The starting design was a 68-residue minibinder that laid its second and third helices against a periplasmic protein from Campylobacterota. All structures and binding outcomes described here were computed, not measured.

Target sequence: MRVLILLFTLLSFLSSENYTFLVQPYSKEVELEAKIIAEIATASLHGKIKLFIPHMSEMEEKVYSKYFTLSSKCETSNFVFVNKAVEKESLCDNTNRLFFTNNYRKLLSDEKYFGALFWNKSRPNIVFIQKRLEIKAIELPKTFDQFVENF

Starting binder sequence: GAEEVIAVLREAYDEGIIDSVDFKILVDATRKGHDKGPGFKAFLAALFGKDDSPRAAELLARLQRLVQ

Here is the predicted structure of the unmutated complex.
Amino acid sequence: MRVLILLFTLLSFLSSENYTFLVQPYSKEVELEAKIIAEIATASLHGKIKLFIPHMSEMEEKVYSKYFTLSSKCETSNFVFVNKAVEKESLCDNTNRLFFTNNYRKLLSDEKYFGALFWNKSRPNIVFIQKRLEIKAIELPKTFDQFVENF
Amino acid sequence: GAEEVIAVLREAYDEGIIDSVDFKILVDATRKGHDKGPGFKAFLAALFGKDDSPRAAELLARLQRLVQ
Repeated sequence: MRVLILLFTLLSFLSSENYTFLVQPYSKEVELEAKIIAEIATASLHGKIKLFIPHMSEMEEKVYSKYFTLSSKCETSNFVFVNKAVEKESLCDNTNRLFFTNNYRKLLSDEKYFGALFWNKSRPNIVFIQKRLEIKAIELPKTFDQFVENF
Repeated sequence: GAEEVIAVLREAYDEGIIDSVDFKILVDATRKGHDKGPGFKAFLAALFGKDDSPRAAELLARLQRLVQ
């Protein structure tokens, strides 16, 4: 009796911890992130936006599908968002699509990203690279000028 | 100048405050003149702010003065 109670308690504790660790809860940051990226994509492209998110989580699918038509493949997309949790990515070519990320490291190290959004605590920071905007012939509204850096 | 920024970044790396990947990326960005933008400054604040030590705060303060 006492041993079974202890085992049940331990299994419940472990199960709870594993469940919590494996589940990504809904976040205000993800919702705001998706809204900001939607404004950027709309300003950066003409026509219908087909978004690809490599290794898309269930939370990302739920949130981003509110603002985007989601593509299941990089090759059929015109806008690619690479999440900061994605360390290495085999991606399709950069010729007919725009690449954006929420990882400032990727922006600094990889020229295919024309911009990034990253969080400092609860504050979103947006950065666009002037030369990469020019290469892609992207003309952003004047309201984005404050986010353009001259690399 | 860039050499001064890199020296502080090196201190942070040698002391384990930033890792080798961050060190390489930040040195590269500094050499390319990317250290003048508000995005770079915000990224330094985010990166160093993960460490609550007084030393990390000291190095961040030195970096922020150097890049502005």

On binder helix 2, Asp22 formed a salt bridge with target Arg105, Ile25 lay against Arg105 and Leu108, and Ala29 also met Leu108. In the following loop, His34 rested on target Phe151.

Helix 3 began at target Glu149, which touched binder Pro38 and hydrogen-bonded to the backbone of Gly39. The backbone of Phe40 bonded to target Tyr104. Further along, binder Ala42 met target Phe118, Phe43 sat among Tyr104, Arg105 and Phe118, and Ala46 reached Asn120.

## Variant 1: G39M

G39M ranked worse than the starting design. Glycine had held its backbone against target Glu149, whereas the methionine variant could not be placed reliably. A side chain may have crowded this close approach.

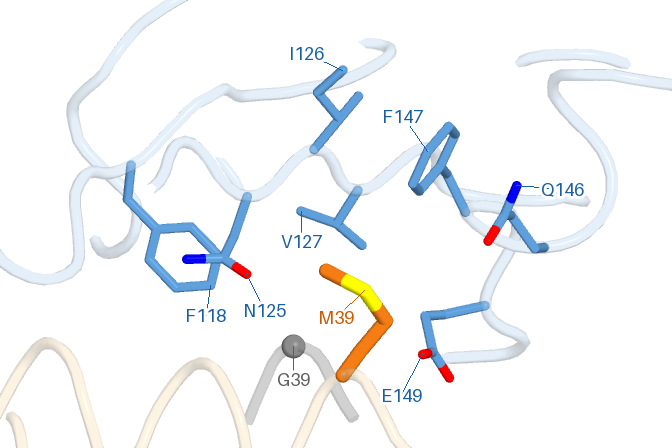
G39M, with the old residue gray, the new one orange and target residues, including Val127 and Glu149, blue. Only one of the repeated predictions is pictured each time, with dashes for its possible hydrogen bonds; the text counts only contacts that most of the models share.

## Variant 2: I25Q and G39V

The calculation disfavored I25Q with G39V, and no dependable binding mode emerged. Glutamine put a polar group where isoleucine had covered target Arg105 and Leu108, while valine added a branched side chain beside Glu149. Either could have been responsible.

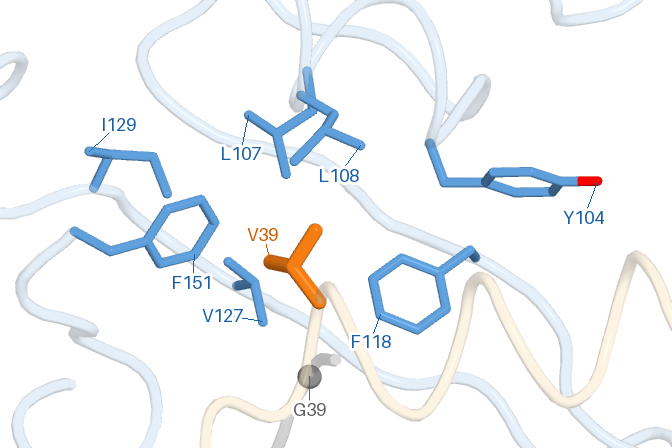
G39V, shown with target residues including Phe118, Val127 and Phe151.

## Variant 3: A42L and F43Y

Together, A42L and F43Y were predicted to diminish binding. Both original helix 3 residues had touched target Phe118, and both replacements were larger. Overfilling is plausible, but the binder's position was too uncertain to show it.

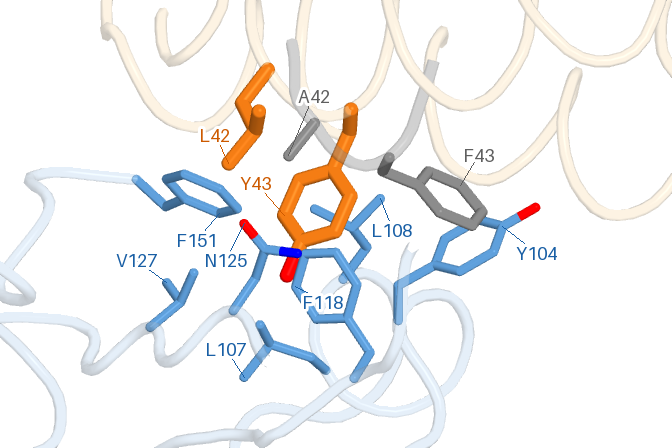
A42L and F43Y, with target Tyr104, Phe118 and Asn125 among the residues drawn.

## Variant 4: F43Q

F43Q was predicted to bind worse. The phenyl ring had lain against target Tyr104, Arg105 and Phe118, and with glutamine no convincing complex formed. A polar amide was probably a poor partner for this largely aromatic patch.

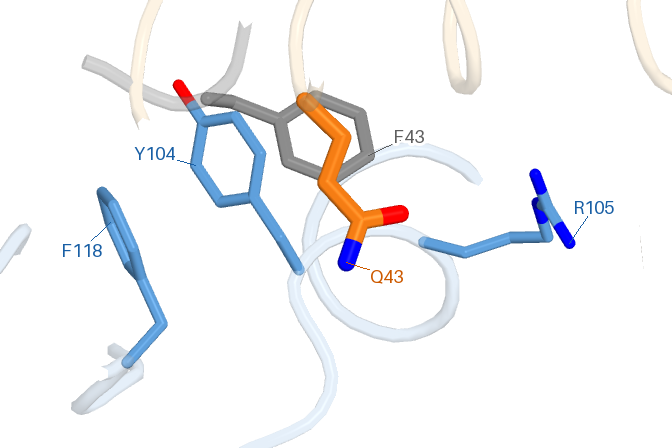
F43Q beside target Tyr104, Arg105 and Phe118.

## Variant 5: H34D and L47Q

H34D with L47Q ranked about the same, so the starting design remained the current lead. Aspartate in the loop leaned on target Phe151 as histidine had, and position 47 on helix 3 only grazed Arg105 with either residue. Neither site seemed very selective here.

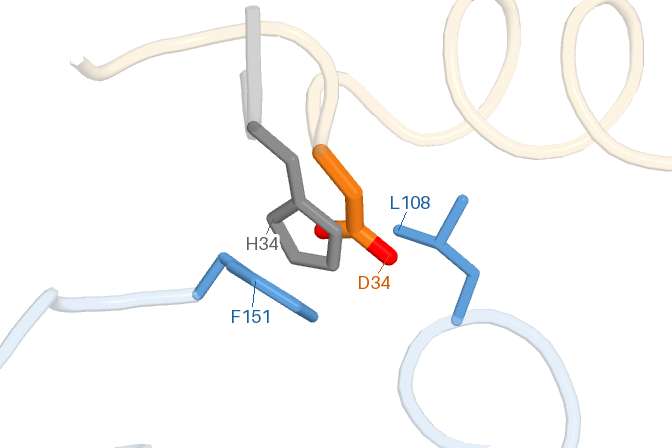
H34D with target Leu108 and Phe151.

## Variant 6: A29L and F43I

A29L with F43I ranked far better and became the current lead. On helix 2, Leu29 reached target Phe151, whereas alanine had met Leu108. On helix 3, Ile43 kept Tyr104 and Phe118 but let go of Arg105.

The surrounding contacts shifted too. Binder Val21 now lay against target Arg105, Asp22 hydrogen-bonded to Tyr104, and Ile25 moved from Leu108 to Tyr104. Binder Phe40 lost its backbone bond to Tyr104, and Ala46 left Asn120. Enlarging one hydrophobic side chain while trimming another may have let the helices settle differently, though neither change can be credited alone.

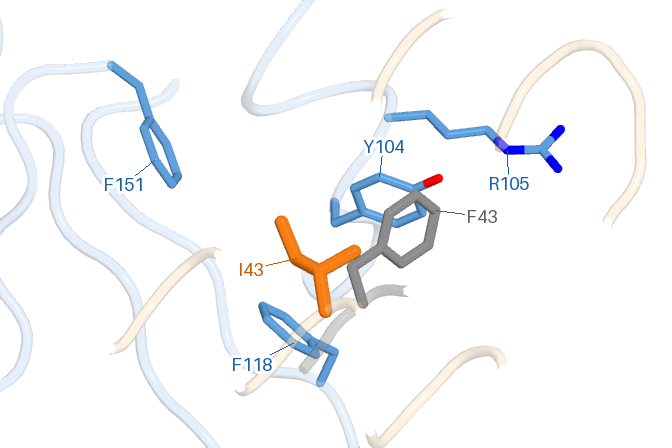
F43I among target Tyr104, Arg105, Phe118 and Phe151.

## Variant 7: G37H and I43W

Against this new lead, G37H with I43W ranked far worse. Loop residue Gly37 had only skimmed target Glu149, while Ile43 had fitted against Tyr104 and Phe118. The variant had no trustworthy placement. Tryptophan may have been too large for that patch, but histidine could also have contributed.

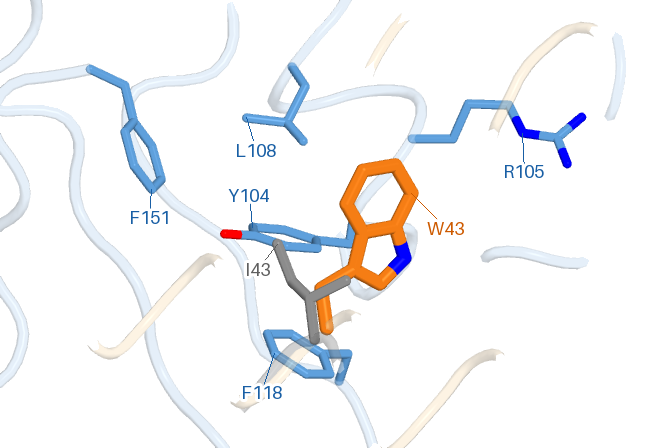
I43W, shown with target residues including Tyr104, Leu108 and Phe118.

## Variant 8: L29F and G49M

The pairing of L29F and G49M was strongly disfavored. Phe29 retained target Phe151 and added Leu108, and Met49, late in helix 3, lay against Lys121, which glycine had scarcely reached. These added contacts do not explain the decline, although the extra bulk may have been hard to accommodate.

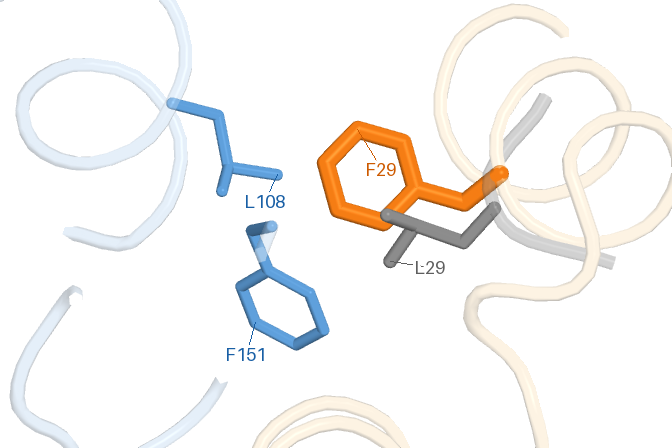
L29F with target Leu108 and Phe151.

## Variant 9: G39H

G39H ranked worse than the current lead. Where glycine had offered a backbone bond to target Glu149, histidine hydrogen-bonded to Glu149 and the Ile126 backbone and pressed against Val127, Phe147, Glu149 and Phe151. Taken with the methionine result, this suggests that leaving the space open mattered more than filling it.

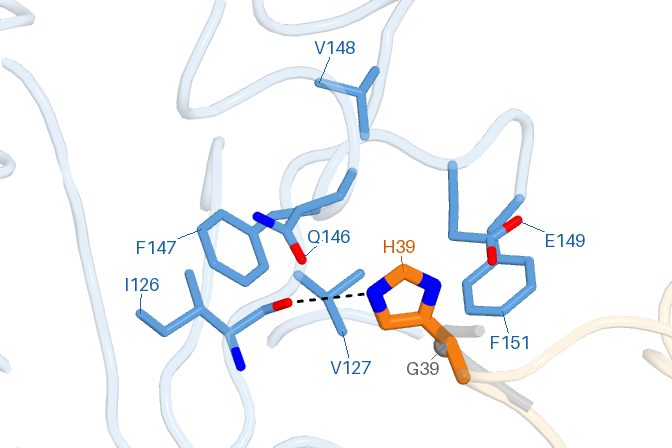
G39H amid target residues including Ile126, Val127, Phe147 and Glu149.

## Variant 10: I43V

I43V left predicted binding essentially unchanged and was not carried forward. Valine kept target Tyr104 and Phe118 and also touched Leu108, while binder Ile25 swung from Tyr104 back to Leu108. The patch apparently accepted either compact, branched hydrophobic residue.

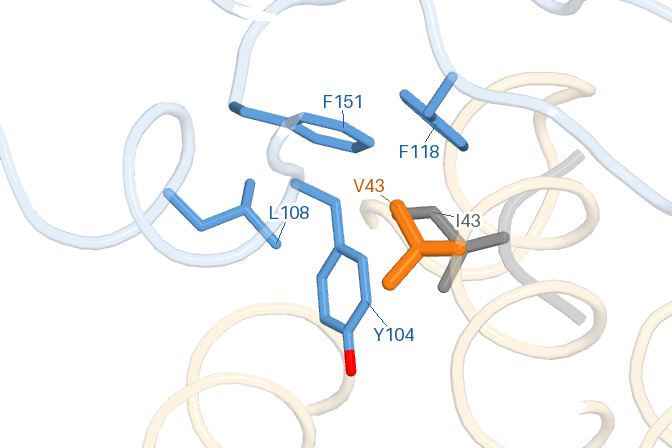
I43V among target Tyr104, Leu108, Phe118 and Phe151.

## Variant 11: P38T and G39R

With P38T and G39R, the design was predicted to bind far worse. Threonine largely lost proline's contact with target Glu149. Arginine kept the backbone bond to Glu149, spread across Val127, Phe147 and Phe151, and bonded to the Gln146 backbone. Binder Ile25 again traded Tyr104 for Leu108. The result fits a preference for glycine at 39, although losing proline at the start of the helix may also have hurt.

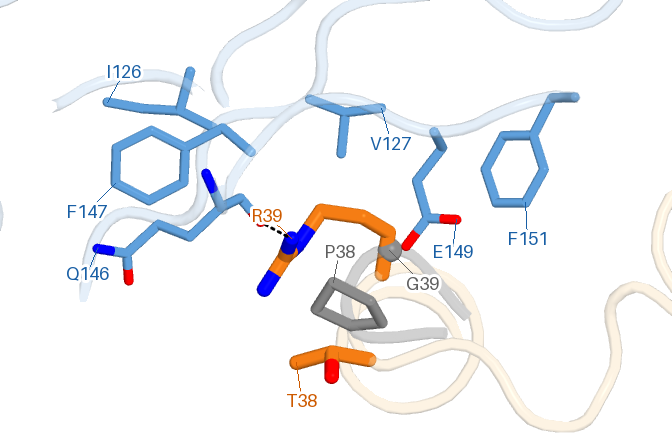
P38T and G39R, with target residues including Gln146, Phe147 and Glu149.

## Variant 12: G37N

G37N was predicted to boost binding greatly and became the current lead. Glycine had hardly engaged target Glu149, but asparagine hydrogen-bonded to Glu149 and Asn150 and nestled against Glu149 and Phe151. Its short amide, able to both donate and accept hydrogen bonds, seemed well matched to this terminal stretch of the target. Elsewhere, binder Ala46 regained Asn120, while Ile25 and Leu47 eased away from Tyr104.

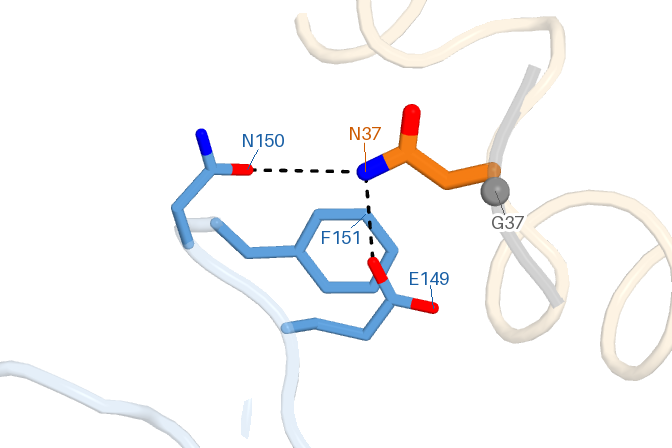
G37N beside target Glu149, Asn150 and Phe151.

## Variant 13: N37S

N37S ranked about level with the current lead, which kept its asparagine. Serine preserved the hydrogen bond to target Glu149 but gave up the packing and the bond to Asn150, and binder His34 also lost a bond to Asn150. By inference, the Glu149 bond was the more important interaction.

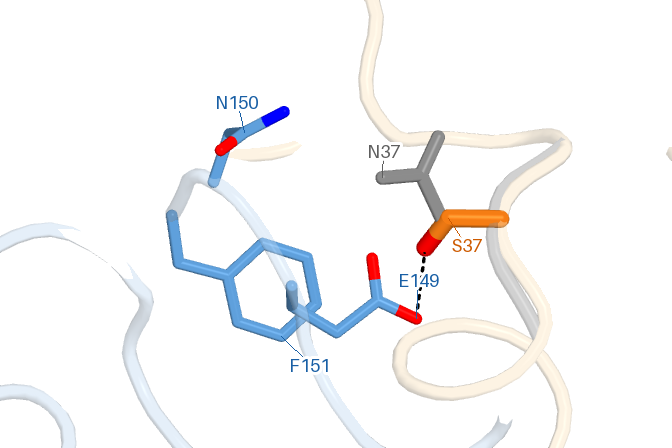
N37S with target Glu149, Asn150 and Phe151.

## Variant 14: F40V and A46K

The calculation disfavored F40V with A46K, both on helix 3. Valine sat more fully against target Phe151 than phenylalanine had. Lysine kept alanine's contacts with Phe118 and Asn120, added Tyr104 and bonded to the Trp119 backbone. The contacts leave the result unexplained, though partly burying a charge or removing a large ring from the binder could each carry a cost.

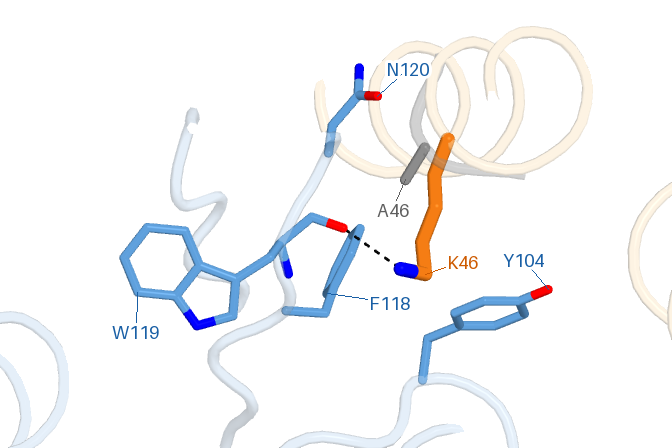
A46K among target Tyr104, Phe118, Trp119 and Asn120.

## Variant 15: N37M

N37M sharply diminished predicted binding. Methionine merely brushed target Glu149 and Phe151, and asparagine's hydrogen bonds were gone. Set beside serine, this argues that the loop position needed a short polar side chain able to bond to Glu149.

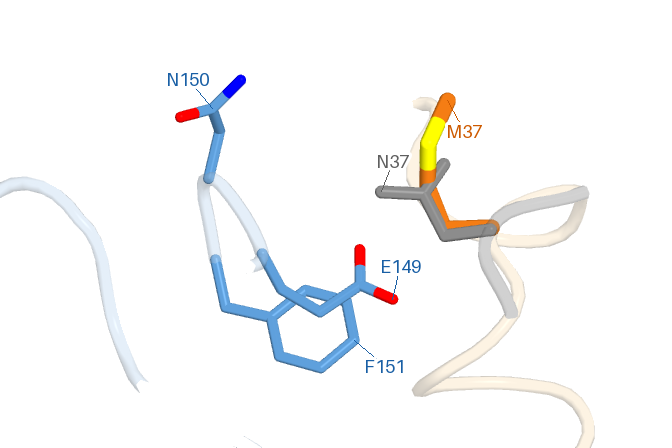
N37M alongside target Glu149, Asn150 and Phe151.

## Variant 16: G49Y

G49Y ranked worse. In the current lead, the backbone of Gly49 hydrogen-bonded to target Lys121, and tyrosine replaced that bond with packing against Asn120 and Lys121. Binder Asn37 also lost its bond to Asn150, and Ala46 left Asn120. The ring may have kept the end of the helix from approaching the target loop closely.

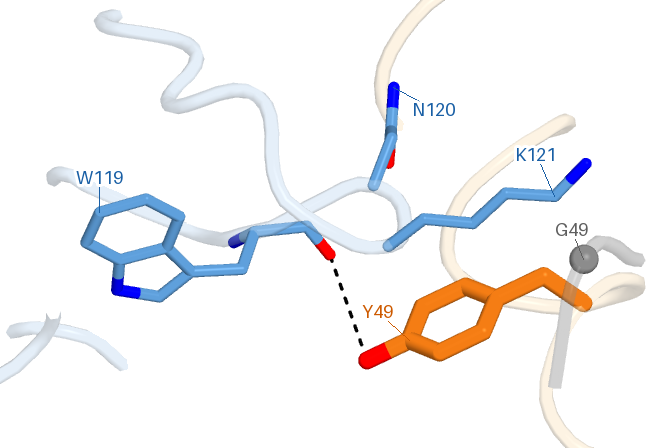
G49Y beside target Trp119, Asn120 and Lys121.

## Variant 17: L47A

L47A was favored by the calculation and became the current lead. Leucine and alanine both made only glancing contact with target Tyr104, so the effect was probably indirect. Binder Lys50, about a helical turn away, gained a hydrogen bond to Tyr104, perhaps because the smaller neighbor left it room. The improvement came even though Lys50 now lay near the likewise positive Arg105, Asn37 lost its bond to Asn150, and Ala46 parted from Asn120.

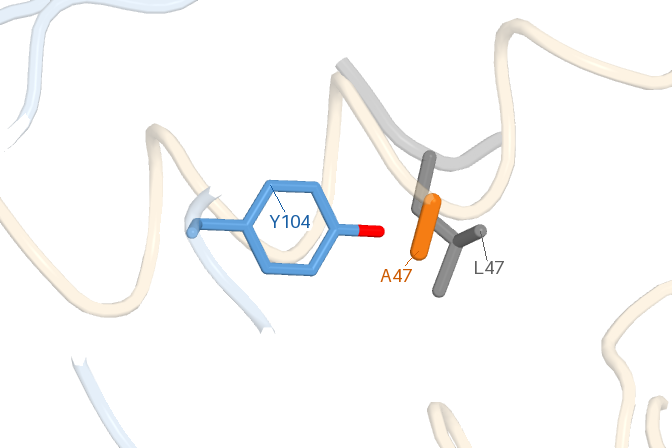
L47A with target Tyr104.

## Variant 18: D52E

D52E made no appreciable difference to the ranking, and aspartate stayed. In the loop after helix 3, Asp52 had formed a salt bridge with target Lys121, whereas the longer glutamate found no lasting partner. That bridge probably contributed little, as is common for ion pairs exposed to water.

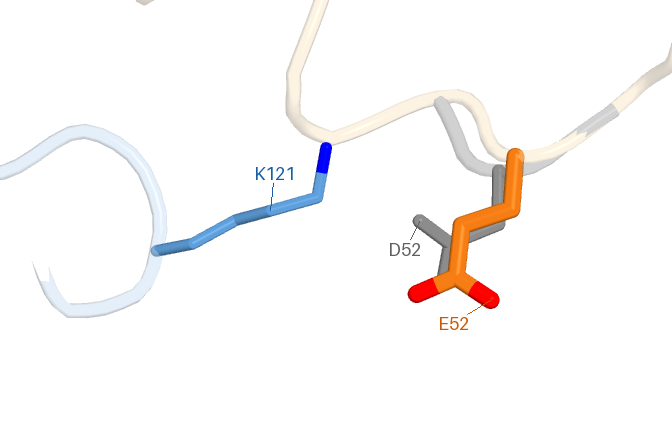
D52E with target Lys121.

## The final design and what the target favors

The best design overall was variant 17, which carried A29L, G37N, F43I and L47A. It ranked far better than the start, and its interface was predicted with confidence.

Final binder sequence: GAEEVIAVLREAYDEGIIDSVDFKILVDLTRKGHDKNPGFKAILAAAFGKDDSPRAAELLARLQRLVQ

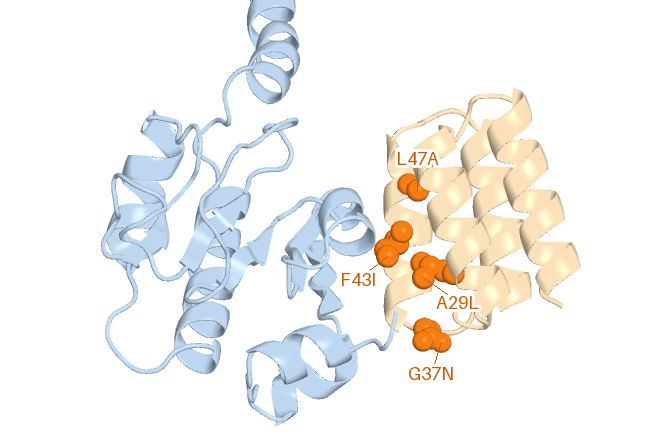
The whole final complex, with the target pale blue, the binder pale orange and side chains that differ from the start as orange spheres.

The predictions favored moderately sized hydrophobic residues against the target's aromatic rings: isoleucine or valine at binder position 43 for Tyr104 and Phe118, and leucine at 29 for Phe151, although Leu29 and Ile43 arrived together. Ala42 and Ala46 also lay on Phe118, and alanine was preferred to leucine at 47, possibly by letting Lys50 reach Tyr104. Target Arg105 was held by salt bridges from binder Asp19 and Asp22 and flanked by Val21 and Ile25, none of which was varied alone.

At the target's loops, the calculation favored close approach and hydrogen bonding. That meant asparagine or serine at binder position 37 and glycine at 39 for Glu149, and glycine at 49 for Lys121. Positions 34 and 52 tolerated the changes tried.

The predictions argued against replacing either glycine with a larger residue, against methionine at 37 and against glutamine at 43. Larger aromatics at 29 or 43, leucine at 42 and lysine at 46 were also disfavored, though only seen in paired changes. Against this target, bulkier side chains often added contacts while lowering predicted binding.